# Reading a nanobody interface on an EfeO-type cupredoxin-like domain

The target is an EfeO-type cupredoxin-like domain-containing protein from an Actinomycetota bacterium, possibly represented here by a single domain. The binder is a nanobody (VHH) of 119 residues, numbered sequentially along its chain.

Target sequence: MFFVATRATLNISSTAFDKSRIVIARNGVLTIRNADRKPYVLTIGATPLTVRAKSSASLRLPQKGTFSIVCAKWPSLVATVVVK

Starting nanobody: QVQLQESGGGLVQSGGSLRLSCAASRNTSGFYFMGWYRQAPGNQRELVASIIKGKSTSYVDSVKGRFTISRDIAENTVYLQMNSLNPEDTAVYYCKGIIWRGSEPAAYWGKGTQVTVSS

This is the structural model for those sequences.
């Protein structure tokens, strides 16, 4: 029916994600692109991910589930990734 | 020195319910992350559910809809309500907490509690 992407991107600008929800295949690679001039430390489910200013970072998602994406310092950075 | 202690494990029949609790040995309001993991024999320890800042929850698919993670900040305790249990849920369940100490996270693990689900 619908293909689930094996790669997906979530962009940050102005201390906000461009999407509130993203869907990716199991074992897919989620890339966070940070267009801001400050770094962010995110927690995706239970996994931390640091995304430096004006840079990107990636994470492979091995478990099917629904996981929060949050930033401790910046509450406006909140999203959900669904791993199918 | 913070220690986490799980309770509420045991033997239950398939279809039954258990509530796991995890309490910190000291009253620390600083837990940013609290989560439940499980490890069945022959498997790696894997995330089951987590809660961040007492509100942002995550669940693996195998437990979604059956398990609920919650946190009582006043009691400094995290819970895992486990409903509709089946034998595949049999494992040692571990509690994990993370506190930010300045810019560095500090992780704490409990000793584990056995959950056994009979058919």
């Amino acid at each position: 029916m619908f293909f689930v992407a094996t790669r997906a991107t979530l962009n940050i600008s102005s201390t906000a994600f461009d999407k509130s929800r993203i869907v990716i295949a199991r074992n897919g690679v989620l890339t966070i692109r940070n267009a801001d001039r400050k770094p962010y430390v995110l927690t995706i489910g239970a996994t931390p991910l640091t995304v430096r200013a004006k840079s990107s970072a990636s994470l492979r998602l091995p478990q099917k589930g629904t996981f929060s994406i949050v930033c401790a310092k910046w509450p406006s950075l909140v999203a959900t990734v669904v791993v199918k | 020195q913070v220690q986490l202690q799980e309770s509420g494990g045991g033997l239950v029949q398939s279809g039954g319910s258990l509530r796991l609790s995890c309490a910190a040995s000291r009253n620390t309001s600083g837990f940013y992350f609290m989560g439940w993991y499980r490890q069945a024999p022959g498997n790696q320890r894997e995330l089951v559910a987590s809660i961040i800042k007492g509100k942002s929850t995550s669940y693996v698919d195998s437990v979604k809809g059956r398990f609920t993670i919650s946190r009582d900040i006043a009691e400094n305790t995290v819970y895992l309500q486990m409903n509709s249990l089946n034998p595949e849920d049999t494992a040692v369940y571990y509690c994990k907490g993370i506190i930010w100490r300045g810019s560095e996270p500090a992780a704490y693990w409990g000793k584990g509690t056995q959950v056994t689900v009979s058919s």

The site spans target strand residues V41, T43, T47, P48, T50, G65 to S68, V70, C71 and V83, and target loop residues G45, A46, Q63, K64, A72 and V78. All structures and binding effects here are computed from models, not measured. Each mutant is compared with the template, the best design up to that point. Residues belong to the nanobody unless marked as the target's.

## The CDR loops around target A72 and A46

What happens when K53R in CDR2 is paired with W100I in CDR3?

Prediction: The effect is positive, and this mutant becomes the template. K53 lies against target A72 and hydrogen-bonds to its backbone, while R53 bonds to the backbones of both target C71 and A72, as its broad guanidinium group allows. Position 100 only grazes target A72, before and after. Elsewhere, Y32 gains a hydrogen bond to target T43, and S50 to the backbone of target G45. Neither substitution can be credited alone.

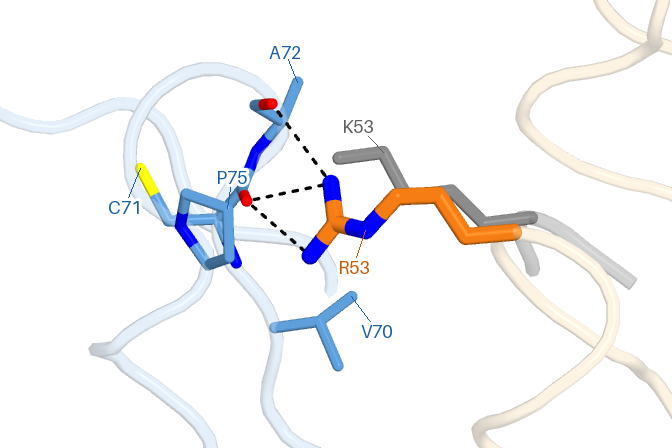
K53R near target V70, C71, A72 and P75, with the old side chain gray, the new one orange and target residues blue. Only one of the repeated predictions is pictured each time, with dashes for its possible hydrogen bonds; the text follows the consensus of the predictions, so the two can differ.

How does F33L in CDR1 fare?

Prediction: Its effect is positive, so L33 is carried forward. Both side chains rest against target A46, but the smaller leucine may let the framework settle closer. Y37 now reaches target A46, and L47 touches target F67 and forms a backbone hydrogen bond to target Q63. Y32 gives up its bond to target T43, and nanobody K64 no longer leans on target T66.

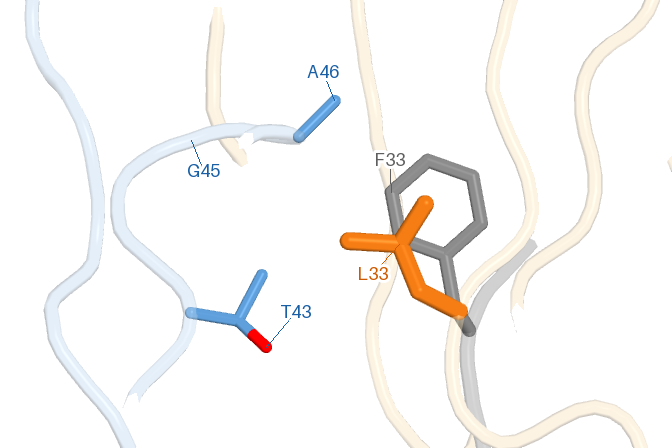
F33L beside target T43, G45 and A46.

## CDR2 and CDR1 along the target's strands

What does S58K in CDR2 do?

Prediction: The effect is strongly negative. S58 sits against target F67 and hydrogen-bonds to target S68, including its backbone. With lysine, the model finds no reliable binding arrangement. A long, charged side chain probably cannot fit where the chains run so close.

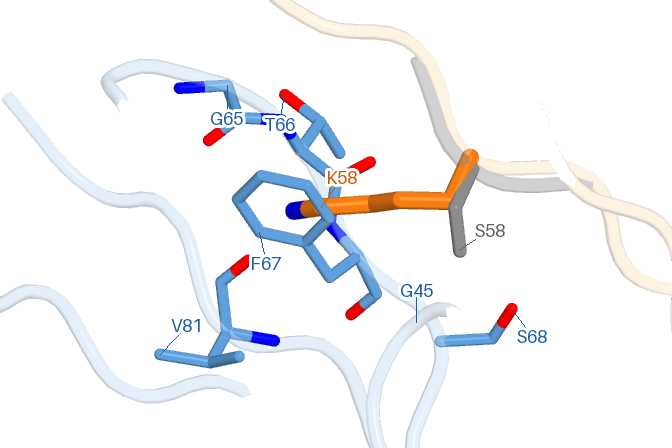
S58K laid onto the template's pose, near target G45, G65, T66, F67, S68 and V81.

What follows from L33N in CDR1?

Prediction: A large negative effect follows. Leucine's contact with target A46 is replaced by asparagine touching target T43 and hydrogen-bonding to the backbone of target G45, while S50 moves against target A46. The new bond apparently does not repay the cost of burying a polar amide in place of a hydrocarbon.

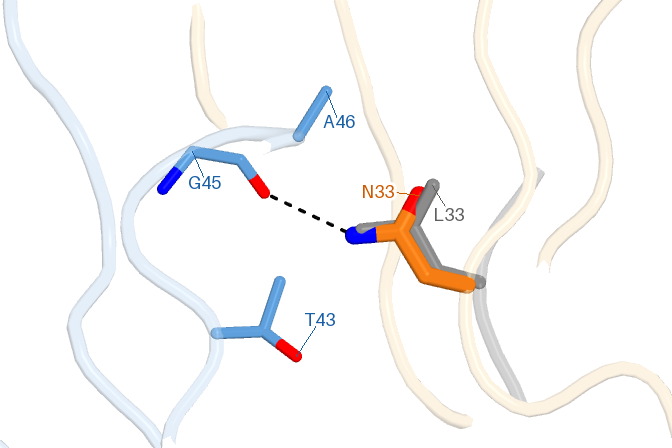
L33N beside target T43, G45 and A46.

How does the interface respond to T57H in CDR2?

Prediction: The effect is neutral, and T57 stays. Either residue bonds to target S68 through its own backbone, which may explain why the side chain matters little. R53 loses its close fit against target A72 at no evident cost.

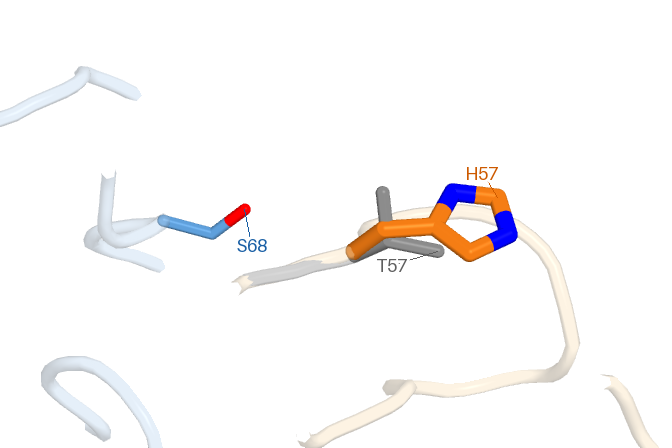
T57H next to target S68.

What do R53V and S58M do together in CDR2?

Prediction: Their combined effect is strongly negative. V53 has no lasting target contact, whereas arginine touches target A72 and bonds to its backbone. M58 still meets target F67 but lacks serine's hydrogen bonds to target S68. E46 reaches target Q63, but Y32, S50 and I52 lose contacts with target V70, G45 and T43, respectively. The result with S58K makes position 58 a suspect, though this pair cannot settle the blame.

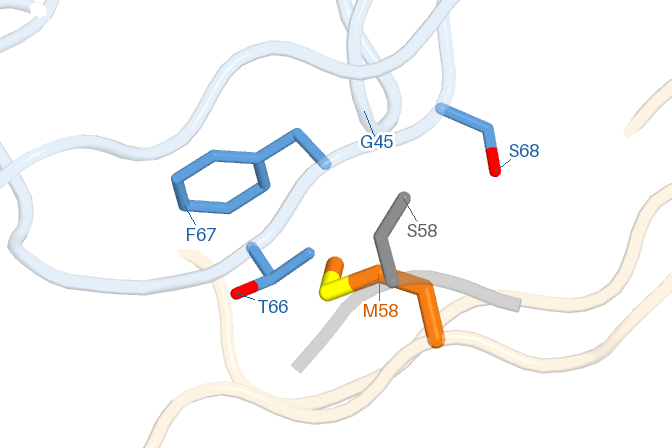
S58M among target G45, T66, F67 and S68.

What is the effect of I52F in CDR2?

Prediction: It is strongly positive, and the template now carries F52. Isoleucine touches target T43 and V70, whereas the phenyl ring extends across target V70, C71 and A72. A broad, flat side chain seems to cover this largely nonpolar stretch better. L47 also gains contact with target G45, and I100 with target V41, although Y32 loses its contact with target V70 and its bond to the backbone of target A72.

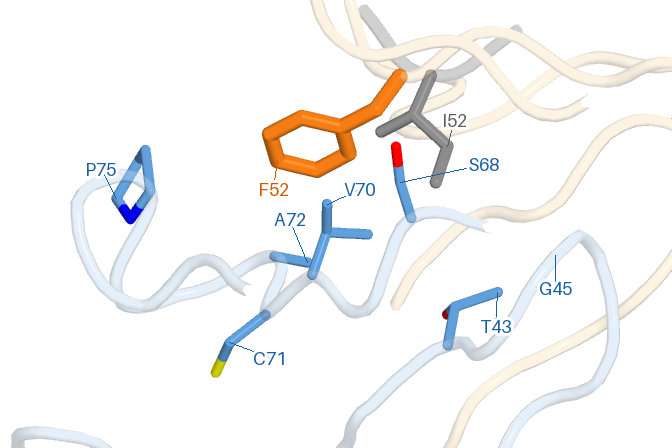
I52F with target T43, G45, S68, V70, C71, A72 and P75.

## CDR3 near target A46 and V41

How does the CDR3 pair K96G and S103T fare?

Prediction: The pair has a large negative effect. K96 hydrogen-bonds to the backbone of target A46, and glycine keeps no stable contact. S103 only brushes target V41, and T103 just as lightly brushes target V41 and T50. Losing the lysine is the likelier cause, but the substitutions are not separated here.

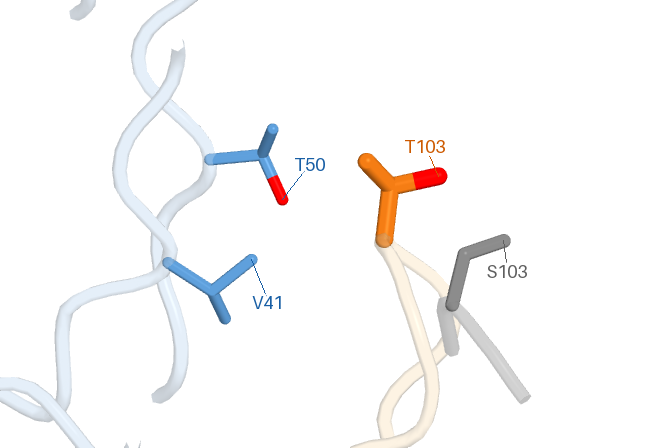
S103T near target V41 and T50, with the old binder laid onto the new pose.

What happens with K96Y alone?

Prediction: The effect is strongly negative. The mutant has no dependable modelled pose, so its contacts cannot be read. Lysine's slender chain and terminal amine appear suited to reaching the backbone of target A46, a job that a rigid aromatic ring may be unable to do.

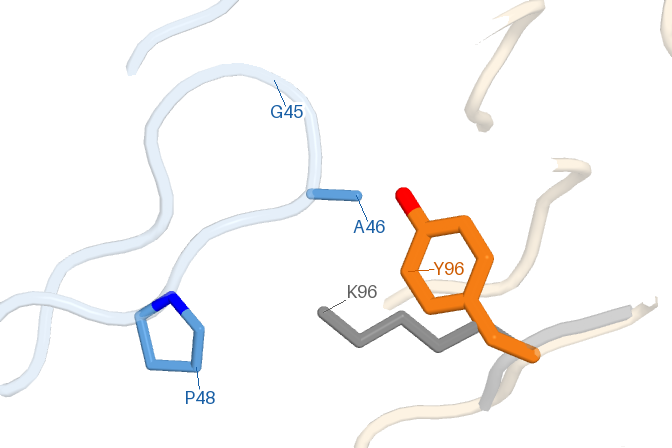
K96Y laid onto the template's pose, near target G45, A46 and P48.

## CDR1 and CDR2 between target A72 and F67

What does Y32V change in CDR1?

Prediction: The effect is neutral, and Y32 is retained. Valine touches target A72 just as tyrosine does, suggesting that this contact needs no ring. S50 picks up target A46, while L47 leaves target G45.

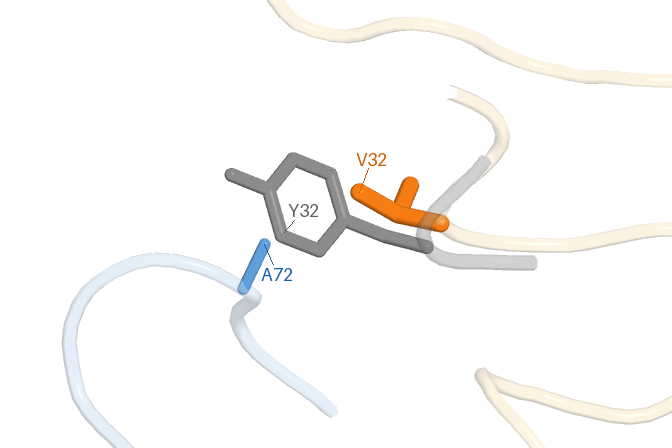
Y32V beside target A72.

How does S58T in CDR2 compare with the template?

Prediction: The effect is negative, and large. Threonine still touches target F67 but loses serine's hydrogen bond to the backbone of target S68. The neighbouring backbone bonds, T57 to target S68 and Y59 to target T66, also disappear, as does the contact of F52 with target C71. Threonine keeps a hydroxyl, so its extra methyl group probably pries the chains apart.

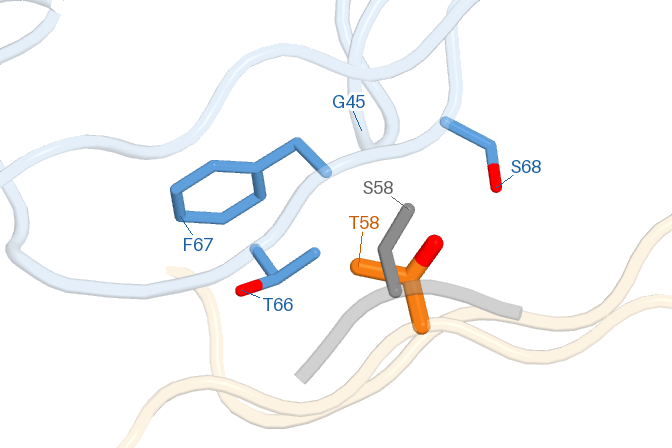
S58T among target G45, T66, F67 and S68.

What comes of L33V in CDR1?

Prediction: A neutral effect leaves L33 in place. Valine preserves the contacts that leucine has in this template, with target T43 and A46, so a slightly shorter branched hydrocarbon seems sufficient. I98 gains target A46, while L47 loses target G45 and F52 loses target A72.

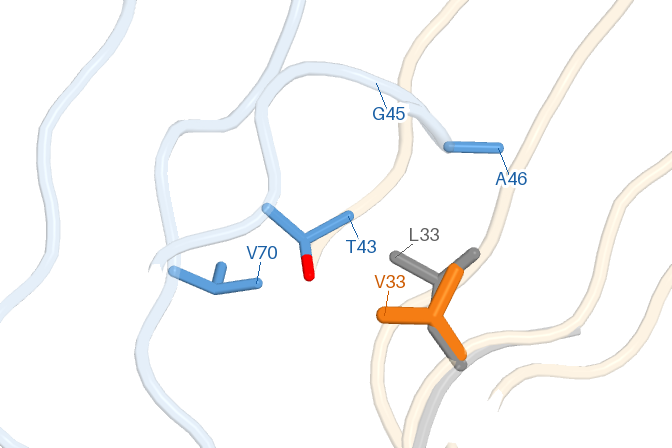
L33V near target T43, G45, A46 and V70.

How does R53S in CDR2 fare?

Prediction: The effect is neutral, and the template keeps R53. Serine makes no persistent contact, so the bond to the backbone of target A72 is gone. F52 also slips off target C71 and A72, while I98 gains target A46. The contacts do not explain why these losses cost so little, but arginine appears dispensable in this template.

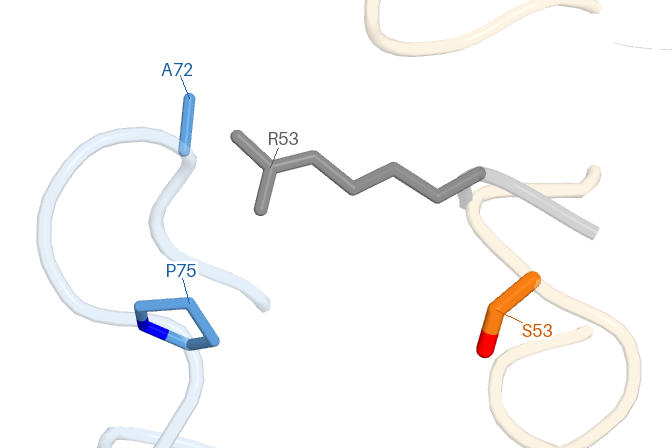
R53S near target A72 and P75.

## The three CDRs across the site

What results from Y32F in CDR1 with P105R in CDR3?

Prediction: The result is a strongly negative effect. F32 keeps tyrosine's contact with target A72. Proline nestles against target V41 and P48, but arginine retains only target P48. L33 loses target T43, Y37 loses target A46, and L47 shifts from target G45 to A46. Since position 32 tolerates valine, suspicion falls on replacing a rigid, nonpolar proline with a flexible, charged residue, though P105R is not tested alone.

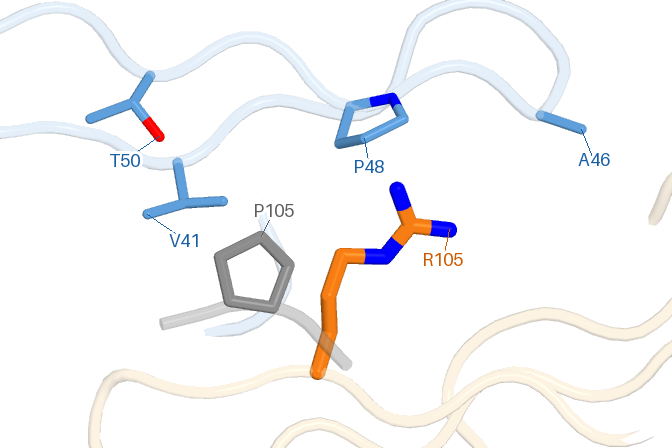
P105R near target V41, A46, P48 and T50.

What does S58I do in CDR2?

Prediction: Its effect is strongly negative, and the model cannot place the mutant with confidence. Isoleucine branches next to the backbone, as threonine does, and has no hydroxyl to bond with target S68. Its greasy bulk is apparently no advantage, even beside target F67.

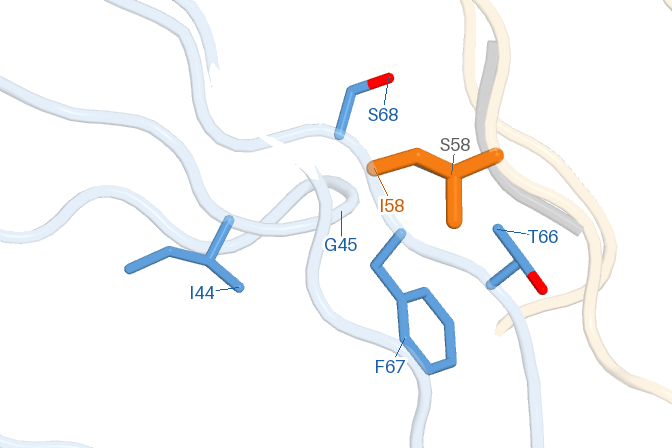
S58I laid onto the template's pose, near target I44, G45, T66, F67 and S68.

What is the outcome of I100Y in CDR3?

Prediction: The effect comes out neutral, so I100 remains. Tyrosine keeps isoleucine's contact with target V41 and also reaches target A72. There seems to be room for a ring, but the added contact brings no clear predicted benefit.

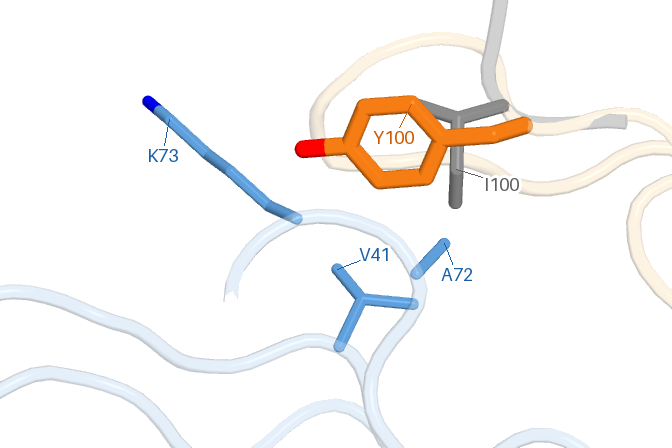
I100Y near target V41, A72 and K73.

How do S58H in CDR2 and I100V in CDR3 act together?

Prediction: Together they have a large negative effect. No trustworthy pose emerges to compare with S58 against target F67 and S68, or I100 against target V41. A histidine ring crowding position 58 would match the other mutants there, although a contribution from I100V cannot be excluded.

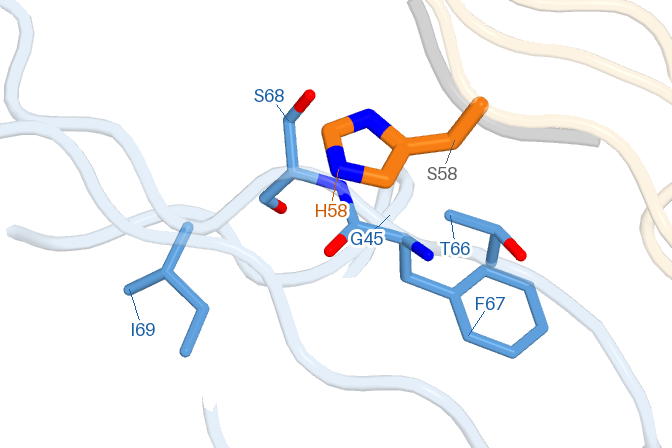
S58H laid onto the template's pose, near target G45, T66, F67, S68 and I69.

What happens with Y32R in CDR1?

Prediction: The effect is negative. Arginine still lies against target A72, but L47 loses target G45 and F52 loses target C71. Similar losses occur in neutral mutants, so they explain little. Since tyrosine and valine both serve, a charge may be less welcome beside this small nonpolar residue.

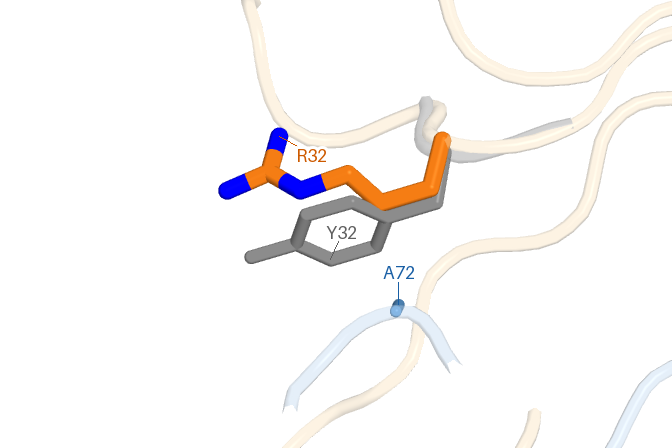
Y32R beside target A72.

What does L33A in CDR1 bring?

Prediction: It brings a negative effect. Alanine hardly reaches target T43 and loses target A46. Y32, S50 and F52 pick up target V70, A46 and T43, respectively, but F52 leaves target C71 and A72, and L47 leaves target G45. A lone methyl group probably underfills the space that leucine or valine occupies.

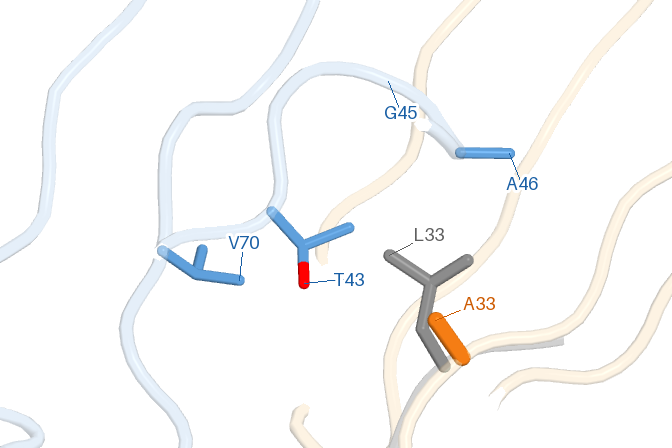
L33A near target T43, G45, A46 and V70.

## The complete interface

The best design overall is the template established by I52F, carrying F33L, I52F, K53R and W100I. Relative to the starting nanobody, the predicted effect is strongly positive, and the interface is modelled with confidence.

Final nanobody: QVQLQESGGGLVQSGGSLRLSCAASRNTSGFYLMGWYRQAPGNQRELVASIFRGKSTSYVDSVKGRFTISRDIAENTVYLQMNSLNPEDTAVYYCKGIIIRGSEPAAYWGKGTQVTVSS

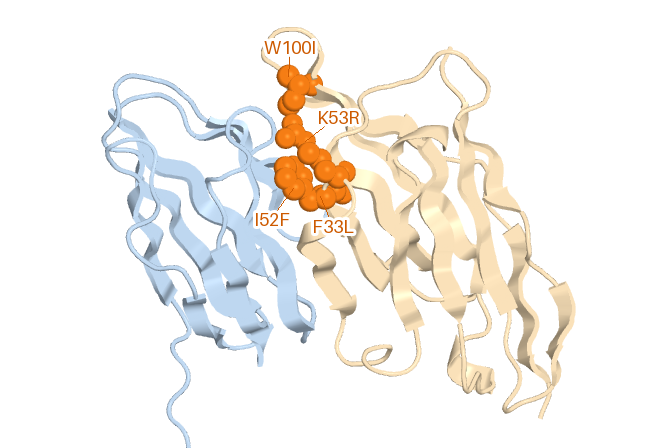
The whole final complex, with the target pale blue, the binder pale orange and side chains that differ from the start as orange spheres.

## What this target wants from a binder

The predictions favor a close fit along target K64 to S68, held by backbone hydrogen bonds from T57, Y59 and D61, with L47 and V60 against target F67. Within this stretch, position 58 favors serine, which is small and can bond to the backbone of target S68. Every mutant with a larger residue there fares far worse, even with threonine.

Beside that strand, the models prefer phenylalanine at 52, spread over target V70 to A72, and a medium-sized hydrocarbon at 33, leucine or valine, against target T43 and A46. Phenylalanine, alanine and especially asparagine serve less well at 33. In CDR3, they favor keeping K96 for its bond to the backbone of target A46 and, less certainly, P105 against target V41 and P48.

Positions 32, 53, 57 and 100 each accept an alternative with little predicted change, though arginine at 32 is disfavored. Above all, the predictions argue against crowding position 58, replacing the lysine at 96, or trading the nonpolar fit at 33 for a polar side chain.